Mutations in a nanobody designed against a Clostridium BMC domain-containing protein

The target is a BMC domain-containing protein from Clostridium, a member of the family known for forming the shells of bacterial microcompartments. The site is mainly a beta-sheet face, where isoleucines and leucines lie among polar and charged residues, bordered by a short loop and a helix.

Target sequence: MNKSIGIIETLGYTAALIAADMMLKMAYVDIVKIETIGSGLVSTIIEGDIESVKVALEVGAEAARSSGELIGIHSIAKPLLDLKHEVL

Starting nanobody sequence: QVQLQESGGGSVQAGGSLKLSCAASGRTSSIDSMGWFRQAPGQDREFVATIWWDGSAYYADSVKGRFTISRDNAKNTGYLQMNSLKPEDTAVYYCAAMVIDWDDDITLTYYWGQGTQVTVSS

Here is the predicted structure of the unmutated complex.
């Protein structure tokens, strides 16, 4: 895993698409996947350097909140993935 | 596989409080986020709150200020403190756990509990 990961979760696919569009326009990130999980939940996974991921998640969350329901955002830096396993 | 068991549901009058618990067990010892969803009769399941392993929490607007989510990572247990309950909070509350698999492809897997009934009388 060479890049940091961002996750944005929404209620509804439309909010996810609007968030994804804004994130691609405003930050240097790639969309890894947009996946409907069930019960209206849609998870959008992005990747990029940690600074770009954080910027993307901020603008994506604002877009999703304006157009639908935002459930939450979270970012995971590449080095922190290894530290999470050490805590276990 | 992760198994989730909710507890703490019941009946209360409007203005009352309840605390839900969600105990996780199974082969995974690491849960990236835990959350609560609810479903009232004739409605779709709706998001209530989620909390990540680092303590970051998010709430639906309808419960902000009244509900508090927390987790004990050592016990793999999540909690939902529900205060100032209203009749519209009546629902079956489901615990959810999400695990991220970092192998070849990034995969999010959600596990769901069986649900616990919360009933708030006016």
């Amino acid at each position: 895993m060479n890049k940091s990961i961002g996750i944005i979760e929404t209620l509804g696919y439309t909010a996810a698409l609007i968030a994804a569009d804004m994130m691609l326009k405003m930050a240097y990130v790639d969309i890894v996947k947009i996946e409907t999980i069930g019960s209206g939940l849609v998870s959008t996974i992005i990747e990029g350097d940690i600074e770009s991921v954080k910027v993307a998640l901020e603008v994506g969350a604002e877009a999703a909140r304006s157009s639908g329901e935002l459930i939450g955002i979270h970012s995971i830096a590449k080095p922190l993935l290894d530290l999470k396993h050490e805590v276990l | 596989q992760v198994q989730l068991q909710e507890s703490g549901g019941g009946s209360v009058q409007a203005g009352g409080s309840l605390k839900l618990s969600c105990a996780a067990s199974g082969r995974t010892s690491s849960i990236d986020s835990m959350g609560w969803f609810r479903q009232a009769p004739g409605q779709d399941r709706e998001f209530v709150a989620t909390i990540w392993w680092d303590g970051s929490a998010y709430y639906a607007d309808s419960v902000k200020g009244r509900f508090t989510i927390s987790r004990d990572n050592a016990k793999n247990t999540g909690y939902l403190q529900m205060n100032s309950l209203k009749p519209e909070d009546t629902a079956v509350y489901y615990c959810a756990a999400m695990v991220i698999d970092w192998d070849d492809d990034i995969t999010l897997t959600y596990y769901w509990g069986q649900g616990t009934q919360v009933t708030v009388s006016s």

All structures and binding outcomes described here come from computation, not measurement. Residues are numbered sequentially along each chain, without an antibody numbering scheme. Every mutation is in the binder, and each trial is made on and compared with the template, meaning the best design so far.

1. Y110F removes the hydroxyl from the binder's CDR3 Tyr110, which hydrogen-bonds to target Glu9 and rests against target Ile37. The mutation is predicted to diminish binding, and the starting design remains the template. The variant cannot be placed reliably on the target, but since the ring is retained, the missing bond to Glu9 is the likely cause.

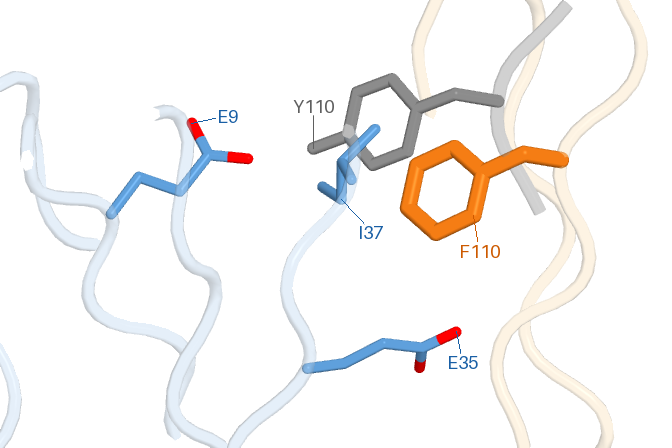
Y110F is shown with the old side chain in gray, the new one in orange, and target Glu9, Glu35 and Ile37 in blue. In every panel, a dashed line is a polar contact in that particular model; a bond that most other predictions lack is treated as absent in the text.

2. D32I, D54S, S56V and T107P are made together. The binder's Asp32 (CDR1) forms a salt bridge with target Lys84, its Asp54 and Ser56 (CDR2) graze target His74, and its Thr107 (CDR3) grazes target Lys33. Predicted binding is about the same, and none is kept. In a shifted pose, binder Ile32, Val56 and Pro107 meet target Ile76, His74 and Ile5, respectively, while Ser54 has no stable partner. The new packing may offset losing both the salt bridge and binder Ile106's contact with target Ile5.

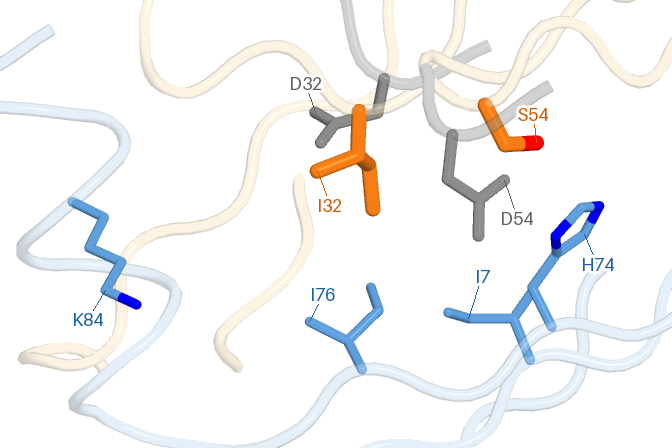
D32I and D54S are shown with target Ile7, His74, Ile76 and Lys84.

3. D32G removes the binder side chain that pairs with target Lys84. The calculation shows no clear preference, so the template stands. Gly32 makes no lasting contact, suggesting that the salt bridge contributes little, as is common for charge pairs exposed to water.

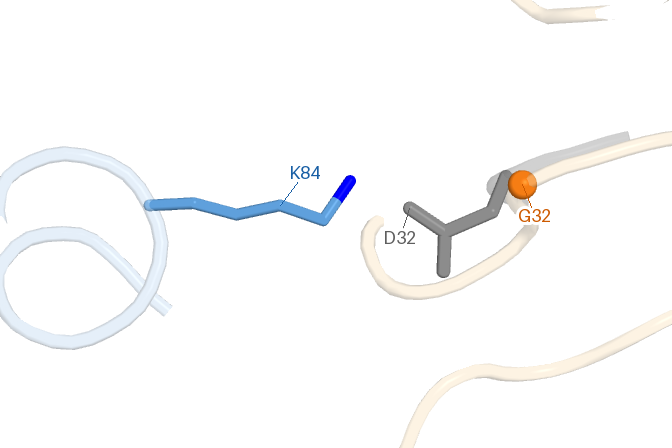
D32G is shown with target Lys84.

4. I100V, D105Y, L108S and Y110K all alter CDR3. Binder Ile100 brushes target Ile7 and Ile76, and binder Asp105 has no stable partner. Binder Leu108 lies against target Ile7 and Ile45, while Tyr110 engages target Glu9 and Ile37. The modelled interaction gets much weaker, and the set is dropped. No dependable pose emerges. Losing the leucine's nonpolar bulk and the tyrosine's contacts is a plausible cause, though the effects cannot be separated.

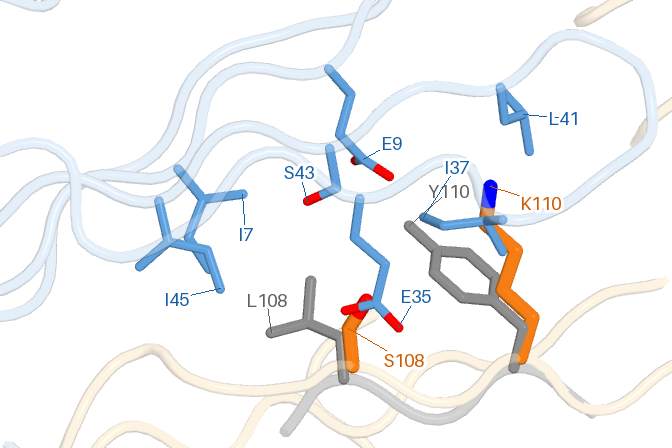
L108S and Y110K are laid onto the template's pose, with target Ile7, Glu9, Ile37 and Ile45 among the residues drawn.

5. D105Y alone puts an aromatic ring in place of a CDR3 aspartate that has no regular contact with the target. The mutation is predicted to be neutral and is not kept. Binder Tyr105 makes a backbone hydrogen bond to target Lys33, and binder Ile106 reaches target Ile45. By itself, then, D105Y does not account for the predicted loss in trial 4.

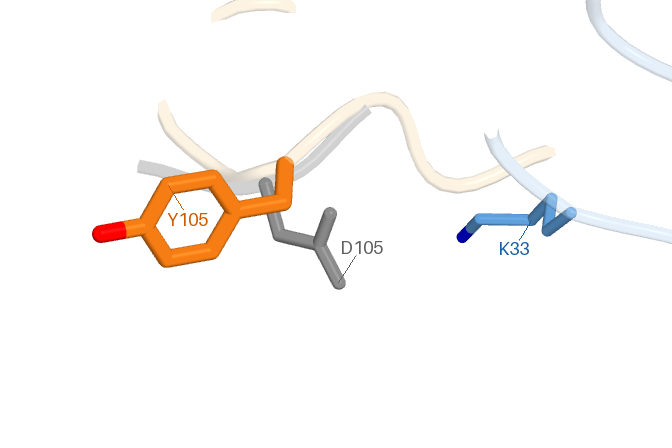
D105Y is shown with target Lys33.

6. D105E lengthens the same unengaged binder aspartate while keeping its charge. Expected binding hardly changes, and the template is retained. Glu105 also finds no lasting partner, so the extra reach apparently does not secure a salt bridge.

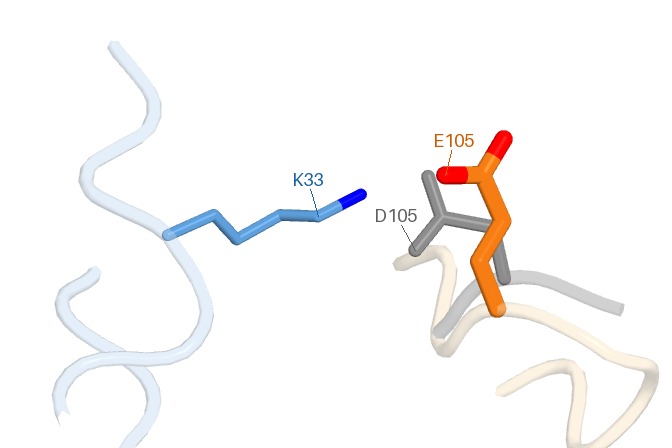
D105E is shown with target Lys33.

7. D105L exchanges that free aspartate for a nonpolar side chain. The modelled interaction stays level, and Asp105 remains. Binder Leu105 forms a backbone hydrogen bond to target Lys33. With acidic, aromatic and aliphatic residues faring alike, this side chain probably matters little to the interface.

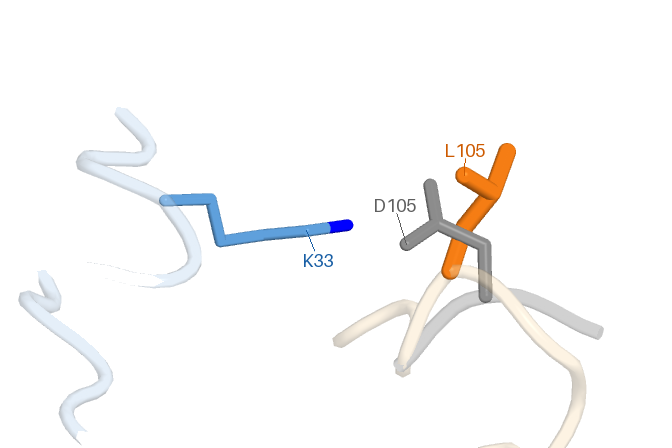
D105L is shown with target Lys33.

8. D54I places a branched, nonpolar residue in CDR2, where binder Asp54 lightly touches target His74. The mutation is expected to hurt binding and is discarded. There is no trustworthy pose to explain why. Serine was tolerated here in the combination of trial 2, so the loop may prefer a small polar residue.

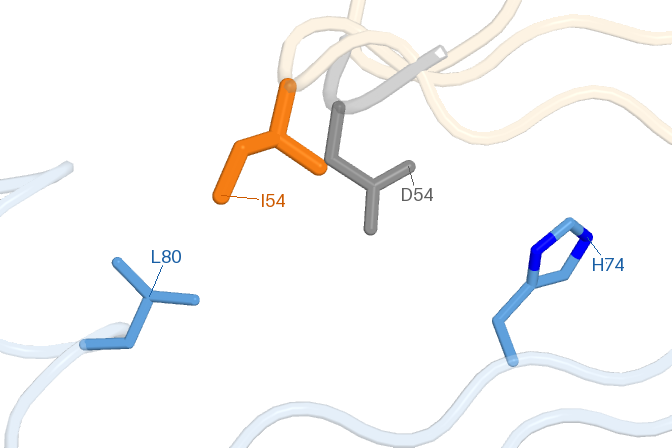
D54I is shown with target His74 and Leu80.

9. S29G trims a CDR1 serine that only skims target Leu88. Predicted binding is essentially unchanged, and the template stays. Gly29 has no persistent contact, while the binder's framework Phe47 gains one with target Leu11. The serine side chain appears dispensable.

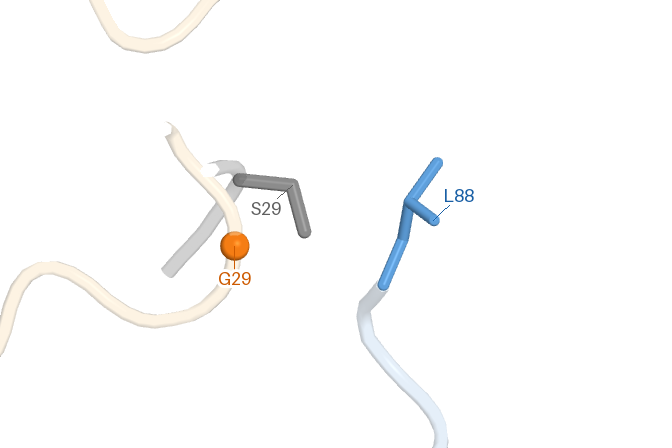
S29G is shown with target Leu88.

10. S56E gives CDR2 a longer, acidic side chain where binder Ser56 just reaches target His74. The mutation is predicted to boost binding, and the variant becomes the template. Glu56 lies against the histidine and hydrogen-bonds to it. Its length probably brings a good acceptor within range of the imidazole ring.

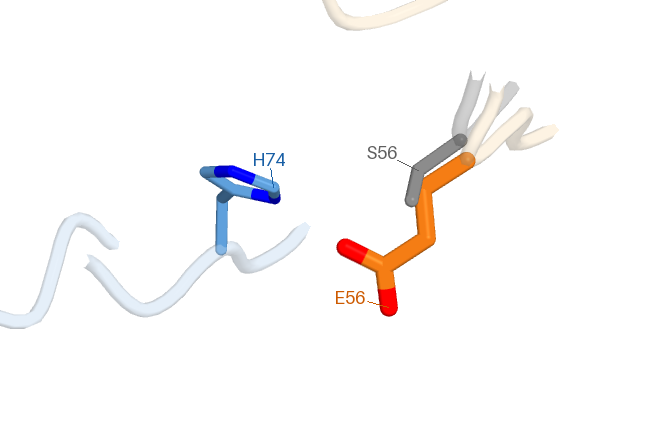
S56E is shown with target His74.

11. W52H substitutes a smaller, more polar ring for the binder's CDR2 Trp52, which leans on target His74. It is disfavored by the calculation and is not adopted. The variant's placement is uncertain, but histidine may be too short to cover the same surface or reach another partner.

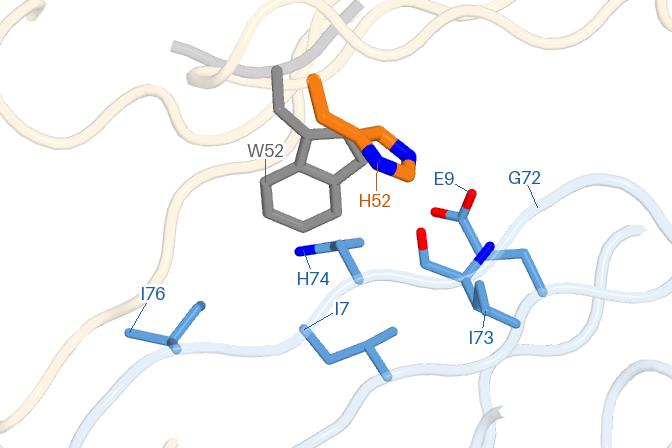
W52H is shown with target Ile7, Glu9, Gly72, Ile73, His74 and Ile76.

12. Y110F is repeated on the template carrying Glu56, where binder Tyr110 still bonds to target Glu9 and touches target Ile37. The result is a large predicted loss, and tyrosine is kept. Again no reliable pose is found. The same direction in both backgrounds supports the inference that the hydroxyl matters.

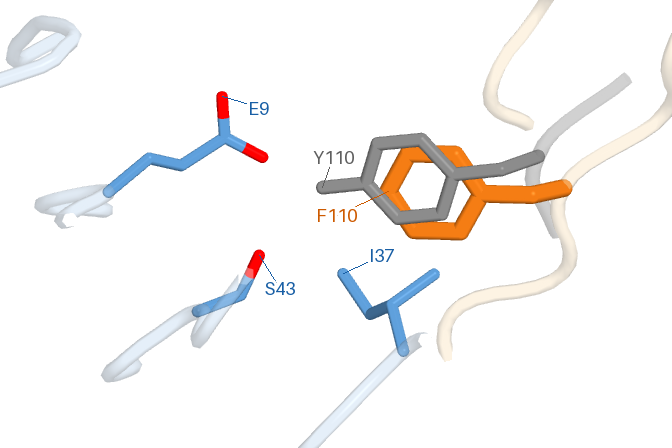
Y110F is shown with target Glu9, Ile37 and Ser43.

13. W52Y replaces the binder tryptophan lying against target His74 with a phenol ring. The modelled interaction gets stronger, and this design becomes the template. Tyr52 contacts target Gly72 and His74 and hydrogen-bonds to target Glu9. Binder Asp32 now touches and bonds to His74, while binder Glu56 loses its bond there. Tyrosine probably suits the position because it keeps aromatic packing and extends a donor farther toward Glu9 than histidine could.

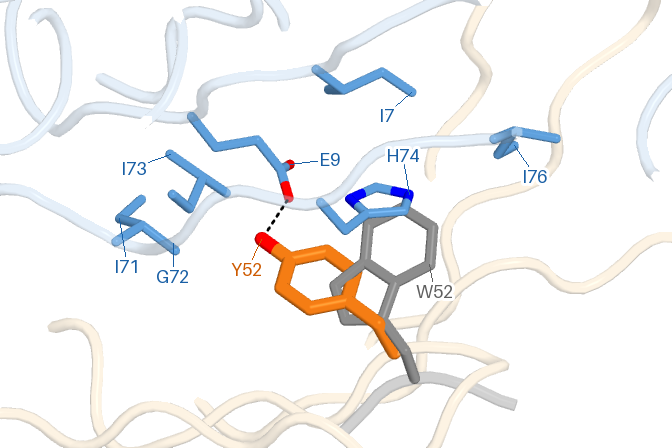
W52Y is shown with target residues including Glu9, Gly72 and His74.

14. Y58G removes the ring of the binder's CDR2 Tyr58, which covers target Ile71, Gly72 and Ile73 and hydrogen-bonds to the Ile73 backbone. The mutation is favored by the calculation and enters the template. Gly58 only grazes Ile71, and the pose shifts. Binder Phe47, Tyr52 and Trp102 gain packing against target Leu41, Glu9 and Lys78, respectively. Binder Trp53 leaves target Leu80, and Trp102 leaves target Leu81 and His85. The local contacts do not explain the result, though removing the ring may let the nanobody settle differently.

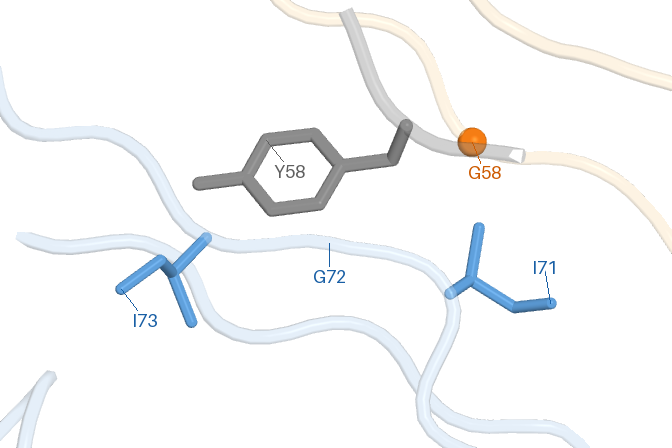
Y58G is shown with target Ile71, Gly72 and Ile73.

15. D32Y, W53F, I100W and D104G span all three CDRs. Binder Asp32 touches and bonds to target His74, binder Trp53 and Ile100 contact target Ile76 and Ile5, respectively, and binder Asp104 skims target Met1. The set brings a predicted gain and is carried into the template. With the pose shifting again, Tyr32 lies on target Ile7 and His74 and keeps the hydrogen bond. Phe53 meets His74, Trp100 covers Ile76, and Gly104 has no stable partner. Binder Phe47 adds a backbone-to-backbone bond with target Ser39. Broader aromatic coverage of the sheet may be responsible, but no single mutation can be credited.

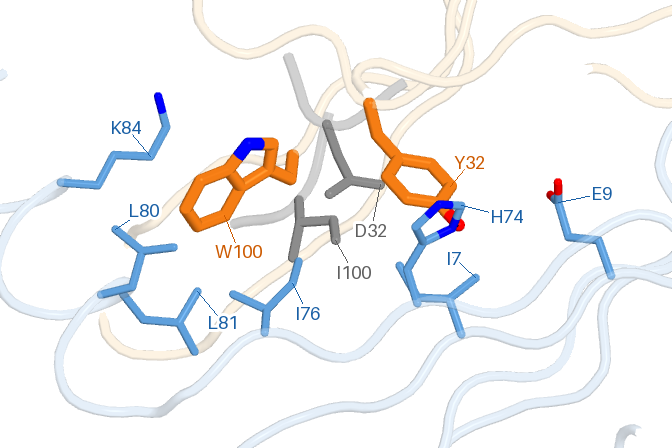
D32Y and I100W are shown with target residues including Ile7, His74 and Ile76.

16. Y52D, F53W, G58Q and M98F are combined. Binder Tyr52 bonds to target Glu9 and nestles against it and target Ile71, Gly72 and His74, while binder Phe53 also touches His74. Binder Gly58 brushes Ile71, and Met98 in CDR3 brushes target Glu9 and Ser43. The set is expected to hurt binding greatly and is rejected. No pose can be assigned with confidence. Asp52 would remove a ring and could repel Glu9, although the three enlarged side chains might also crowd the interface.

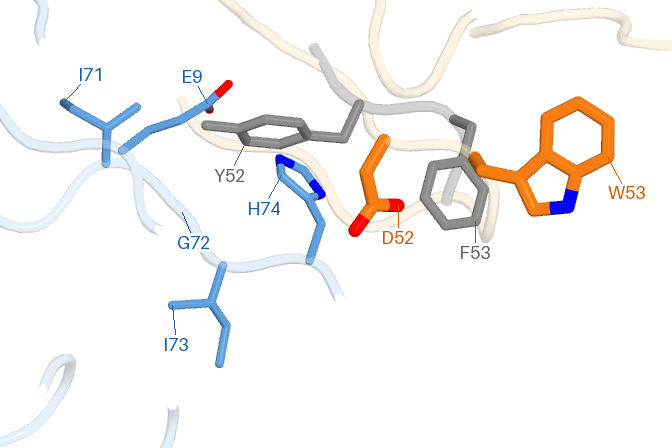
Y52D and F53W are shown with target Glu9, Ile71, Gly72, Ile73 and His74.

17. Y59H changes a CDR2 tyrosine in marginal contact with target Leu11 and Ile71. Computed binding is much the same, so the template is unchanged. Binder His59 grazes the same residues, consistent with a peripheral position that accepts either ring.

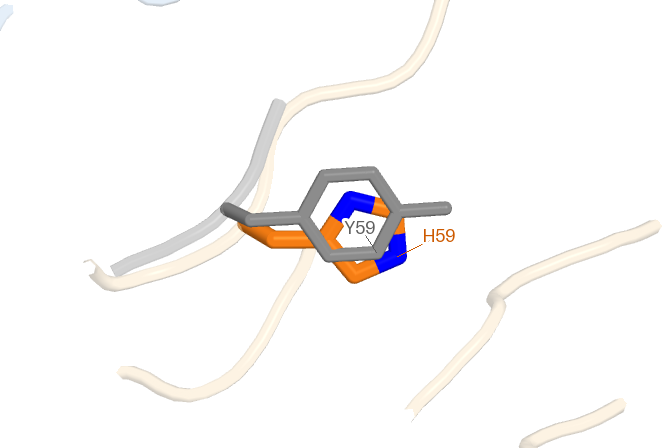
Y59H is shown with no target residue close enough to be drawn.

18. Y32W, G58E, G104R and Y110D are made together. Binder Tyr32 contacts target Ile7 and bonds to target His74, binder Gly58 skims target Ile71, and binder Gly104 is unengaged. Binder Tyr110 holds target Glu9 and Ile37. The combination is strongly disfavored by the calculation and is set aside. The variant has no well-defined placement. Swapping the donor at position 110 for a negative charge near Glu9 is a likely contributor, but this trial does not isolate it.

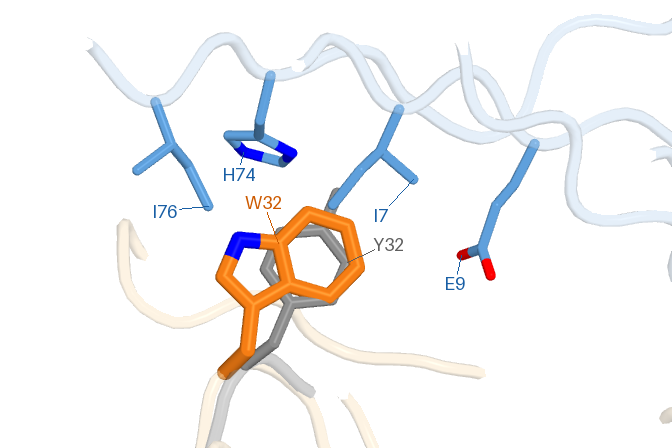
Y32W is laid onto the template's pose, with target Ile7, Glu9, His74 and Ile76.

19. Y110I puts a branched aliphatic residue in place of the binder tyrosine that links target Glu9 and Ile37. It is predicted to diminish binding sharply, and the template stands. No credible pose results. Isoleucine, like phenylalanine, has no side-chain donor for Glu9, which suggests that nonpolar bulk alone is insufficient here.

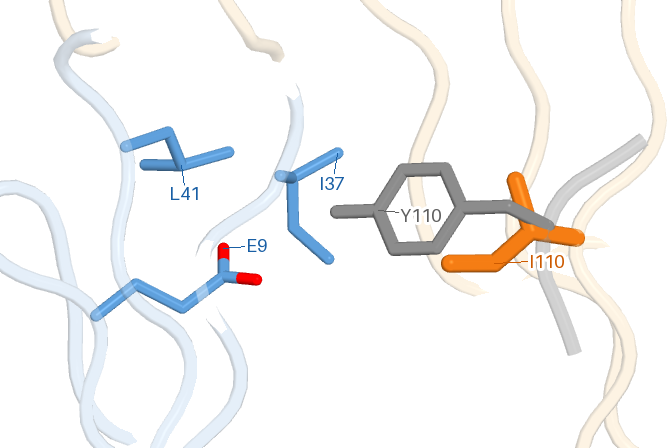
Y110I is laid onto the template's pose, with target Glu9, Ile37 and Leu41.

The best design overall is the one from trial 15, carrying D32Y, W52Y, W53F, S56E, Y58G, I100W and D104G. Its predicted binding is far better than that of the starting design, and its interface is modelled with moderate confidence.

Final nanobody sequence: QVQLQESGGGSVQAGGSLKLSCAASGRTSSIYSMGWFRQAPGQDREFVATIYFDGEAGYADSVKGRFTISRDNAKNTGYLQMNSLKPEDTAVYYCAAMVWDWDGDITLTYYWGQGTQVTVSS

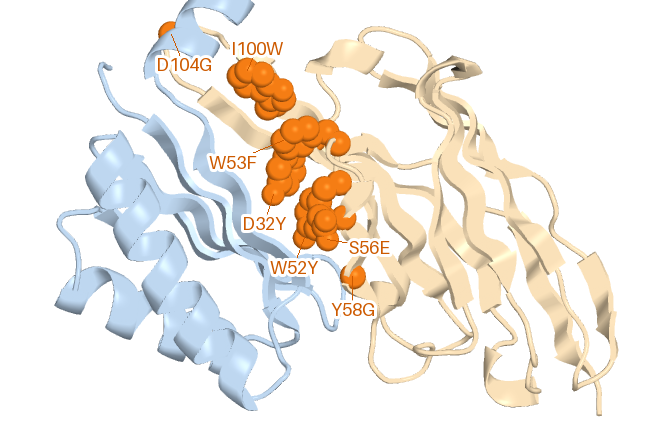
The final complex is shown with the target in pale blue, the binder in pale orange, and side chains that differ from the start as orange spheres.

Against this target, the predictions favor aromatic side chains that cover the sheet while hydrogen-bonding to its polar residues. The best-supported choices are tyrosines at binder positions 110 and 52, both bonded to target Glu9. Around target His74, the favored design combines rings and polar partners, supplied by binder Tyr32, Phe53 and Asp54. Binder Glu56 is predicted to help when introduced, although its bond to His74 is later lost.

The target's isoleucines appear to want sizeable nonpolar partners: binder Trp100 on target Ile76, Ile106 on target Ile5, and Leu108 on target Ile7 and Ile45. The binder's framework Phe37, Phe47 and Trp112 together cover target Leu11, Ile37 and Leu41, and the backbones of binder Arg45 and Phe47 bond to target Ser39. These roles rest on the modelled structure, since none is tested by a single mutation.

The calculations prefer glycine to tyrosine at binder position 58 and are largely indifferent to the changes tried at 29, 59 and 105, or to losing the salt bridge with target Lys84. They disfavor histidine at binder position 52, isoleucine at 54 and, most consistently, every tested variant that gives up Tyr110.